The target was a helix-turn-helix transcriptional regulator from Hyphomicrobiales, possibly just one domain of it: MNIREIFALNLRTMRNAKGLSQEELAHRADVHRTYVSSLERCVYSPTIDMVDSIAKILGVEAFELLVSKRLSSTRKAVKPNSEPSSDL

The starting design was a 92-residue minibinder: SLRAIYDAQDRAYEFIYGLMRQDLSAEESKERVAAMIGEYLGEERYAEMARRELRKVRPRTREELHRELNRVMDLVFDQAIDEEEEAEAAAQ

Folding the sequences together gives this model.
Amino acid sequence: MNIREIFALNLRTMRNAKGLSQEELAHRADVHRTYVSSLERCVYSPTIDMVDSIAKILGVEAFELLVSKRLSSTRKAVKPNSEPSSDL
Amino acid sequence: SLRAIYDAQDRAYEFIYGLMRQDLSAEESKERVAAMIGEYLGEERYAEMARRELRKVRPRTREELHRELNRVMDLVFDQAIDEEEEAEAAAQ
């Protein structure tokens, strides 16, 4: 995945996790909904300032929007939340 | 295809905008949006997903109804996009 695709996937995933529609995110970022749609479709490349603004709305660090989830998953072979009551 | 799902999402926003200008009850609006979602995505299970989410929605104003209809529509479309991406990745 290229960096636009990584950003688009993370944007949509994190926006959905926050329960925000494209329109609601766009409102908070002071842009049109079609701009958010274009980011998620990989039509536009956001500025660094736009990435930072979106990250603040989503409650994450800006770098988190630019990190591939698939690339980073290999570093988490062991989670700190080992299941204390694994009943099987 | 992903392009088709994204194009349908844009049409879904237009549908909801037009619907909100009609004199409909909140319950009729919910059902029409759920039906549209299933029709645009081509599978009834998406309409059922939308109905389930919309059952939780008790709007006090038309502005709140509009916001919640958009939210549930995007939630269901995001699921369809995730599934299409997984299917395309698996086909590589």

The site combined four target arginines (R12, R15, R33 and R41) with neighboring helical residues and the loop from G19 to S21. The binder's first helix faced R33 and R41, while its fourth ran past R12, R15 and the loop. All structures and binding outcomes here came from a prediction model, and none were measured.

## Step 1: positions 70 and 82

Mutating N to I at position 70 and D to L at position 82 left the score about level. The binder gave up a hydrogen bond to target E23 and a salt bridge to target R12, and both new side chains only grazed the surface. Binder Y17 picked up a hydrogen bond to E23, perhaps compensating. Neither mutation was kept.

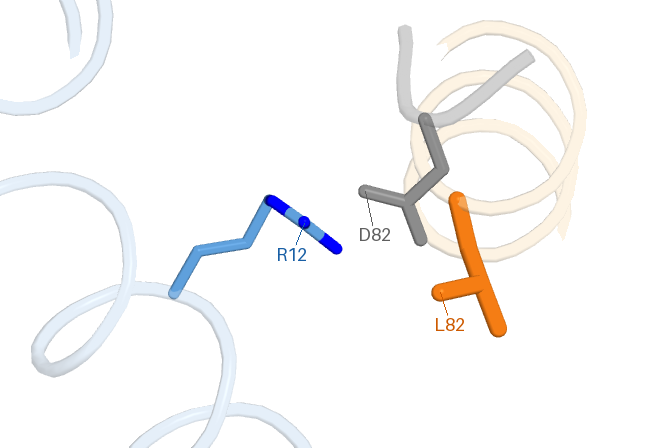
D to L at position 82 beside target R12, with the old side chain gray, the new one orange and the target blue. In every panel, a dashed line is a polar contact in that particular model; the text goes by what most predictions agree on, which may be fewer bonds.

## Step 2: position 78

D to E at position 78 was inferior by the score. The aspartate had formed salt bridges with target R12 and R15 and rested against N16. With glutamate, the model could not place the binder reliably. The charge was unchanged, so the extra carbon probably spoiled a close fit.

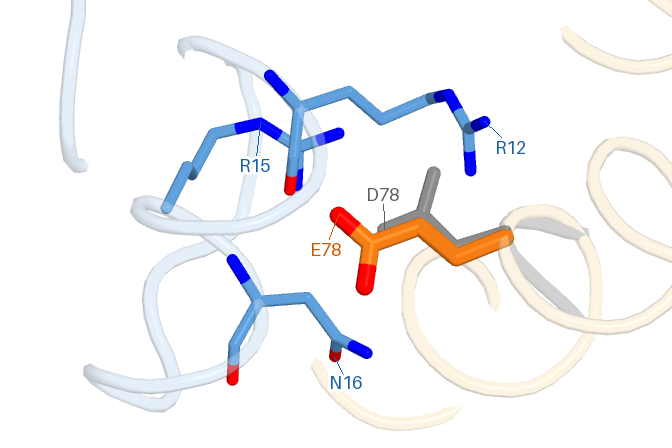
D to E at position 78, overlaid on the earlier pose, with target R12, R15 and N16.

## Step 3: positions 50 and 82

A to G at position 50, together with D to L at position 82, proved superior by the score. Position 50, in the third helix, had no lasting target contact before or after. Position 82 lost its salt bridge to target R12, while binder Y13 gained packing and a backbone hydrogen bond at target E23. The binder may have settled differently, but neither mutation could be credited alone. Both entered the working design.

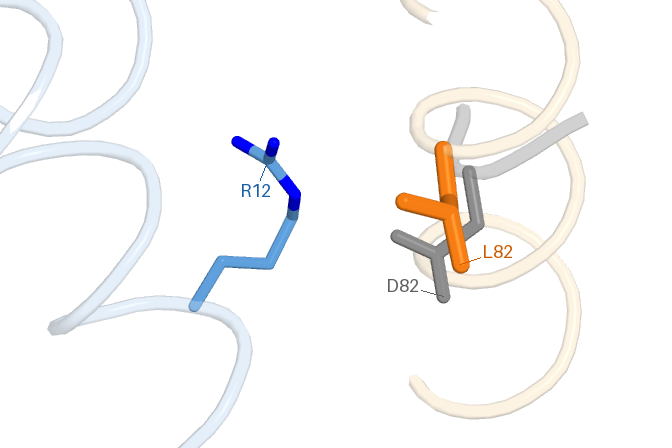
D to L at position 82 near target R12.

## Step 4: position 71

The score judged R to K at position 71 inferior. Arginine had only brushed target G19 and S21, whereas lysine packed against G19. Elsewhere, however, binder Q9 lost a hydrogen bond to target Q22, and Y13 lost its hold on target E23. Those losses may have outweighed the closer local contact.

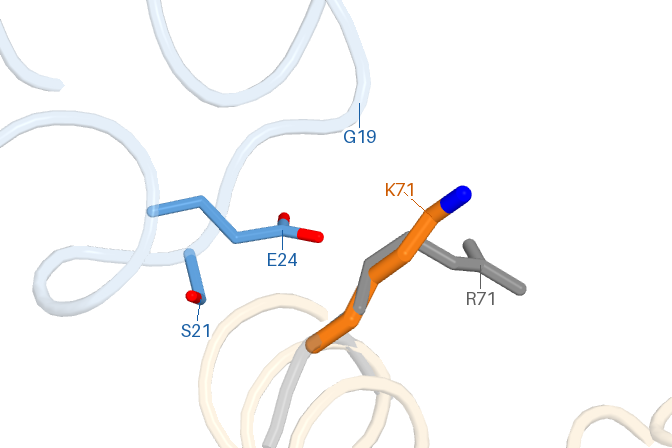
R to K at position 71 with target G19, S21 and E24.

## Step 5: positions 74 and 85

Combining D to F at position 74 with E to S at position 85 gave a far inferior score. D74 had nestled against target S21 and hydrogen-bonded to the Q22 backbone, and E85 had paired with target R12. No dependable binding mode remained. A bulky ring unable to accept that hydrogen bond was a plausible cause, though the mutations were not separated.

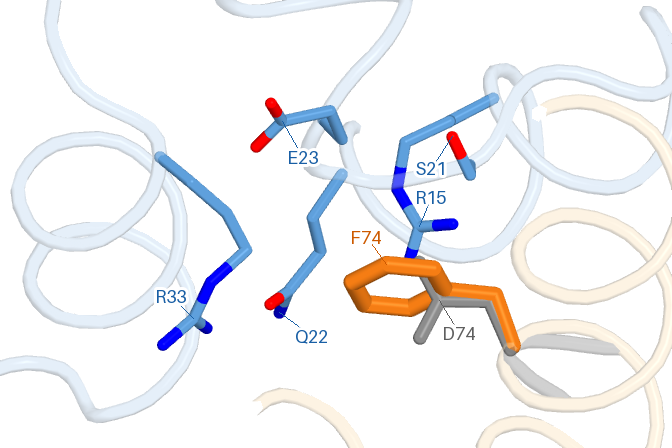
D to F at position 74, overlaid on the earlier pose, with target R15, S21, Q22, E23 and R33.

## Step 6: position 81

I to H at position 81 was markedly inferior by the score. Isoleucine had packed against target R12, whose long carbon stem offers a nonpolar surface. A flat, polar histidine probably suited that surface less well, and the binder's placement became uncertain.

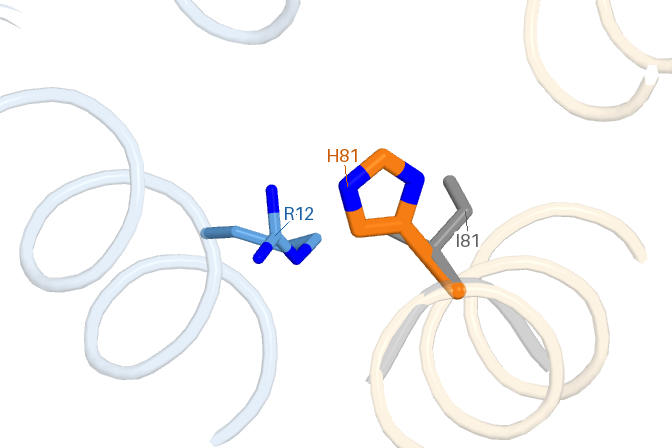
I to H at position 81, overlaid on the earlier pose, with target R12.

## Step 7: position 7

With D to W at position 7, the design scored as inferior. Aspartate had formed a salt bridge with target R41, and the tryptophan variant found no convincing pose. Lost charge, added bulk or both could have been responsible.

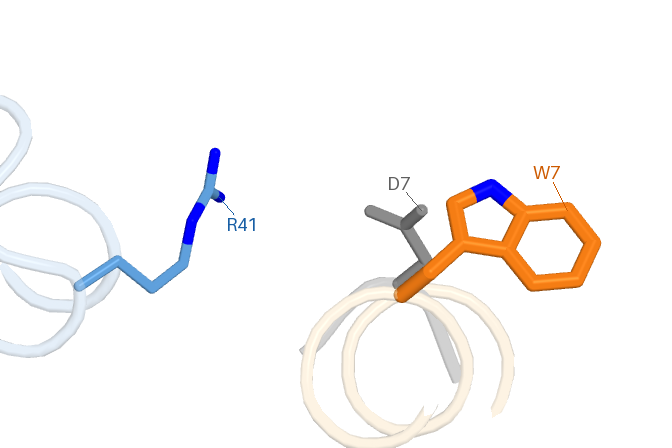
D to W at position 7 beside target R41.

## Step 8: position 13

Y to L at position 13 came out far inferior by the score. Tyrosine had packed against target E23 and R33 and hydrogen-bonded to the backbone of Q22 and E23. Leucine offers neither a hydroxyl nor an aromatic face for arginine, which may explain why the model lost confidence in the complex.

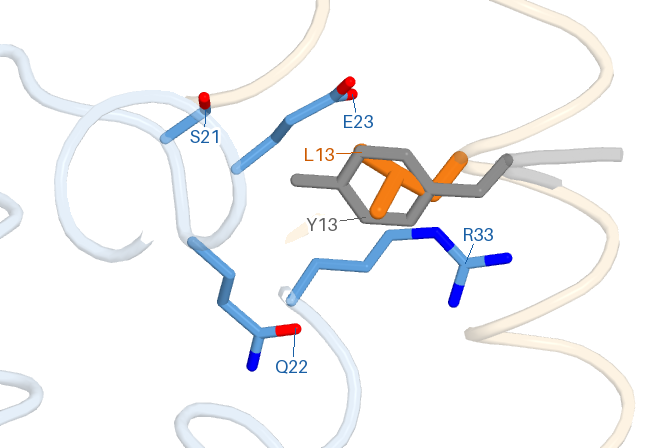
Y to L at position 13 with target S21, Q22, E23 and R33.

## Step 9: position 6

The score rated Y to D at position 6 greatly inferior. Tyrosine had covered target E40 and R41 and hydrogen-bonded to the E40 backbone. The variant could not be positioned reliably. Although acids suited other parts of this site, here one probably removed useful packing and brought negative charge near E40.

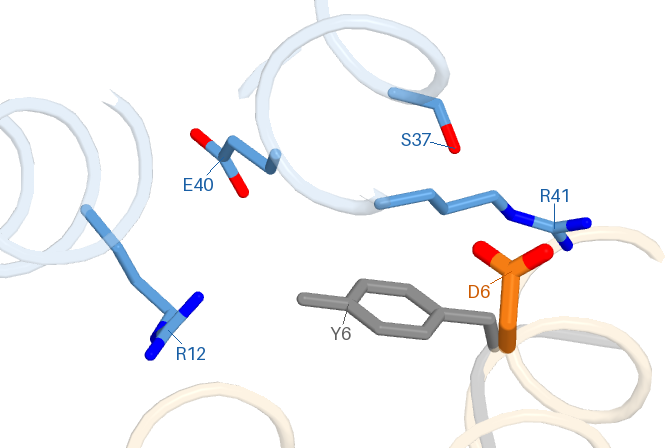
Y to D at position 6, overlaid on the earlier pose, with target R12, S37, E40 and R41.

## Step 10: position 85

E to M at position 85 made the design superior by the score. Glutamate had paired with target R12, while methionine packed against target L9. Binder D78 regained a salt bridge to R12, although Y6 lost its contacts with target E40 and Q9 its bond to target Q22. With R12 still paired, covering a hydrophobic leucine appeared to be the better use of this position. M85 joined the working design.

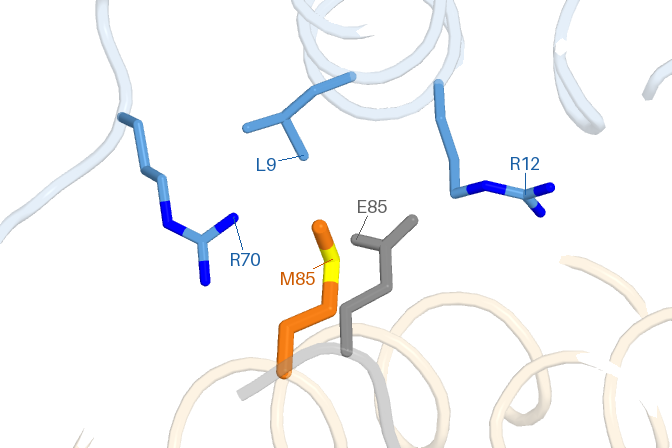
E to M at position 85 with target L9, R12 and R70.

## Step 11: positions 81 and 86

I to E at position 81, paired with E to V at position 86, was far inferior by the score. I81 had lain against target R12, whereas E86 had no persistent target contact. The variant had no trustworthy pose. Losing nonpolar packing would fit the histidine result, but valine could also have contributed.

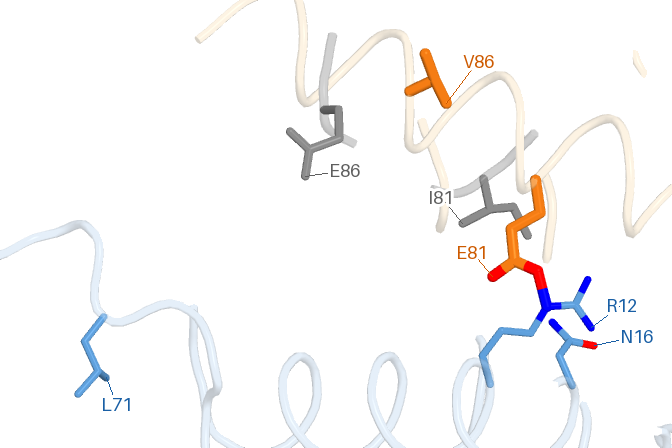
I to E at position 81 and E to V at position 86, with target R12, N16 and L71.

## Step 12: position 86

On its own, E to I at position 86 yielded a far inferior score. Glutamate had stayed clear of the target, and isoleucine merely grazed target L71. These contacts did not explain the drop, which also cautioned against blaming the previous step on position 81 alone.

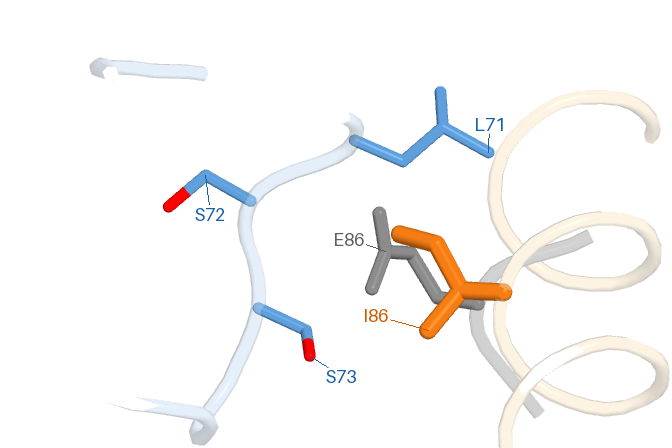
E to I at position 86 near target L71, S72 and S73.

## Step 13: position 78

D to E at position 78, now in the updated working design, was far inferior by the score. Aspartate had bridged target R12 and R15 and hydrogen-bonded to N16. Glutamate again left the pose unresolved, strengthening the inference that length mattered as well as charge.

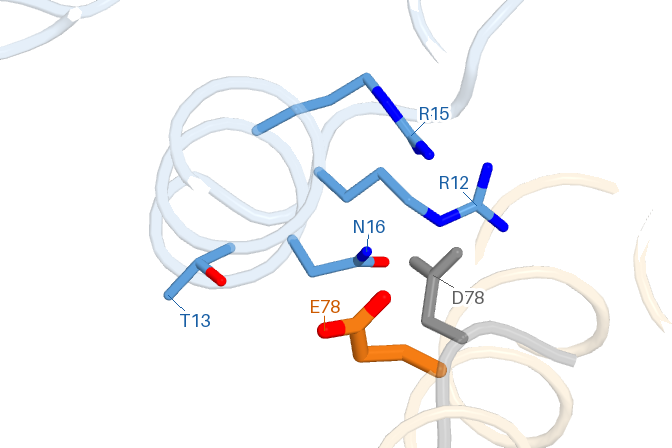
D to E at position 78 with target R12, T13, R15 and N16.

## Step 14: position 9

Q to L at position 9 scored as sharply inferior. Glutamine had hydrogen-bonded to target R12, which a leucine side chain cannot do, and the model found no secure placement. This spot among the arginines seemed to need a polar group.

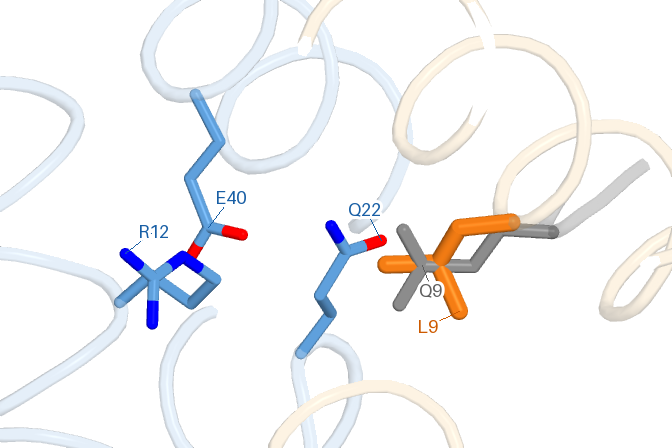
Q to L at position 9 with target R12, Q22 and E40.

## Step 15: position 9

Q to E at position 9 was superior by the score. The hydrogen bond to target R12 gave way to a salt bridge with target R41, and binder Y6 gained a backbone hydrogen bond with R41. Binder D7 lost its own bridge to R41, and D10 and Y13 each shed a contact. Glutamate kept glutamine's shape while adding a complementary charge, a likely reason for the gain. The working design took on E9.

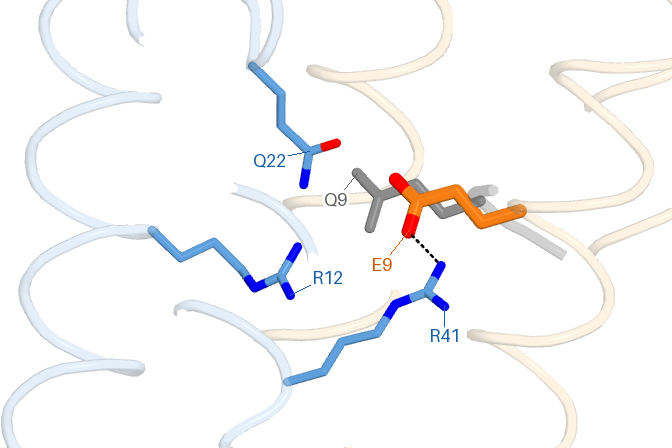
Q to E at position 9 with target R12, Q22 and R41.

## Step 16: position 70

N to I at position 70 left the score essentially unchanged. Asparagine had by then only skimmed target E23. Isoleucine packed against it, and binder Y17 again hydrogen-bonded to it, but the added contacts brought no predicted benefit. N70 stayed.

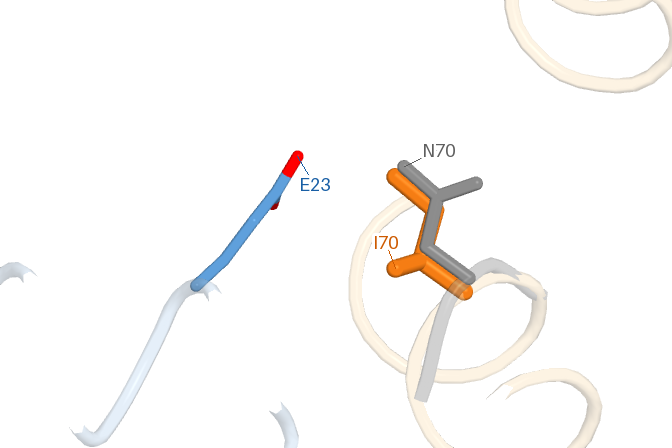
N to I at position 70 beside target E23.

## Step 17: positions 29 and 85

S to A at position 29 with M to E at position 85 produced a far inferior score. S29, in the second helix, had made no regular target contact, while M85 had covered target L9. The pose became unreliable. Losing that hydrophobic contact fitted step 10, though alanine's share was unknown.

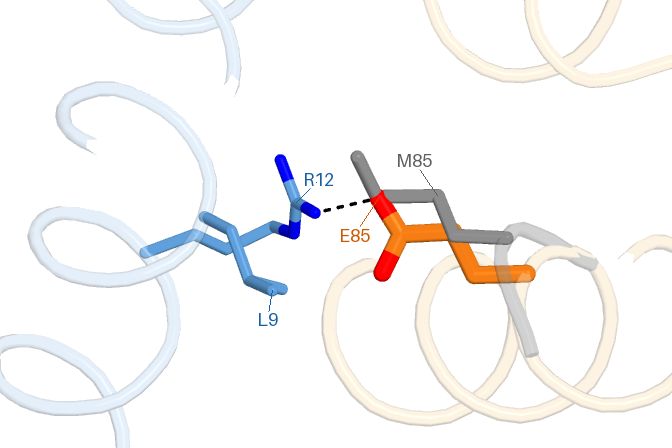
M to E at position 85 with target L9 and R12.

## Step 18: position 75

By the score, L to K at position 75 was inferior. Leucine had packed against target N16 and G19, with a backbone hydrogen bond to N16. Lysine kept only a faint touch on N16, suggesting that a flexible, charged side chain covered this patch poorly.

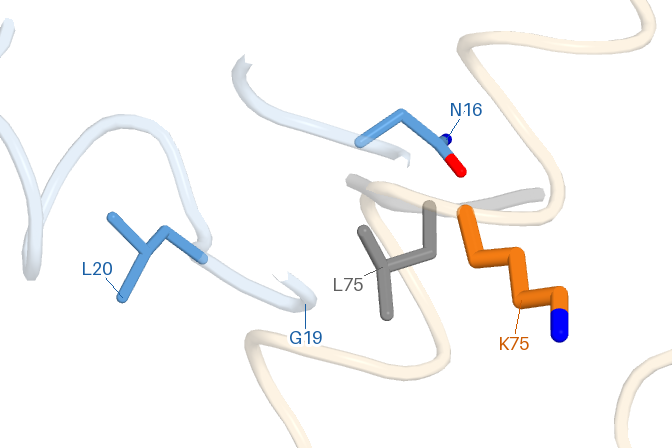
L to K at position 75 with target N16, G19 and L20.

## Step 19: position 85

M to I at position 85 scored about the same. Both side chains packed against target L9, so hydrophobic character seemed to matter more than exact shape. Methionine was retained.

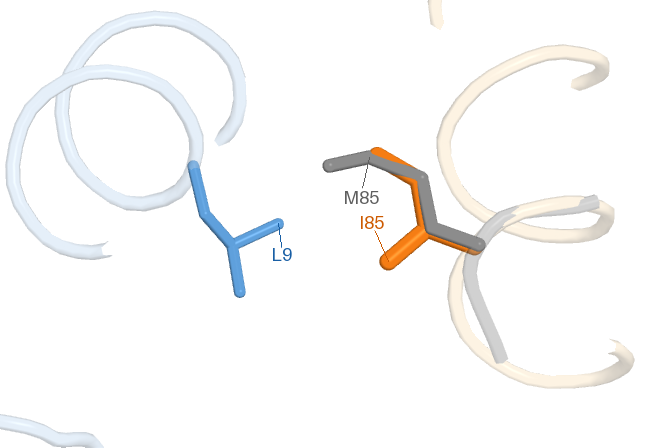
M to I at position 85 beside target L9.

## What the target wanted

The best design came from step 15 and carried E9, G50, L82 and M85. It was far superior to the start by the score, with a confidently predicted interface in which L82 now also packed against target R12.

Its sequence was: SLRAIYDAEDRAYEFIYGLMRQDLSAEESKERVAAMIGEYLGEERYAEMGRRELRKVRPRTREELHRELNRVMDLVFDQAILEEMEAEAAAQ

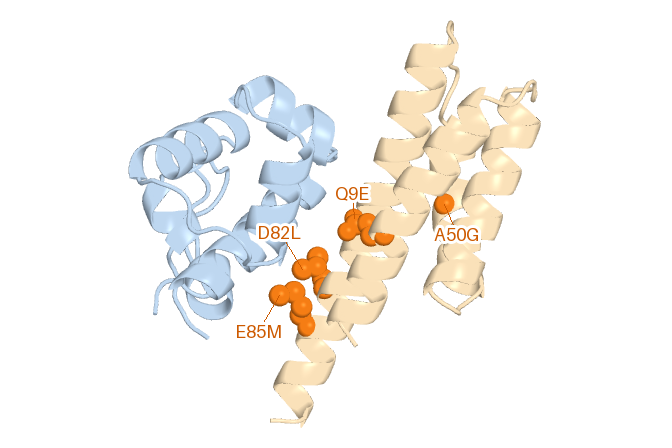
The final complex, with the target pale blue, the binder pale orange and side chains that differ from the start as orange spheres.

On the binder's first helix, the predictions favored tyrosines at positions 6 and 13, lying against target R41 and R33, and an acid at position 9 joining D10 in pairing with R41. On the fourth, they favored a short aspartate at position 78 for target R12, R15 and N16. They also supported keeping D74 against the target's Q22 backbone, though it was never mutated alone. Around these acids they preferred nonpolar side chains: L75 on target N16 and G19, I81 on R12, and methionine or isoleucine at position 85 on L9.

The predictions argued against lengthening D78, shrinking either tyrosine, or placing tryptophan at position 7, leucine at 9, lysine at 71 or 75, histidine at 81 or isoleucine at 86. Overall, they favored acids placed precisely at the target's arginines, with aromatic and hydrophobic packing around them.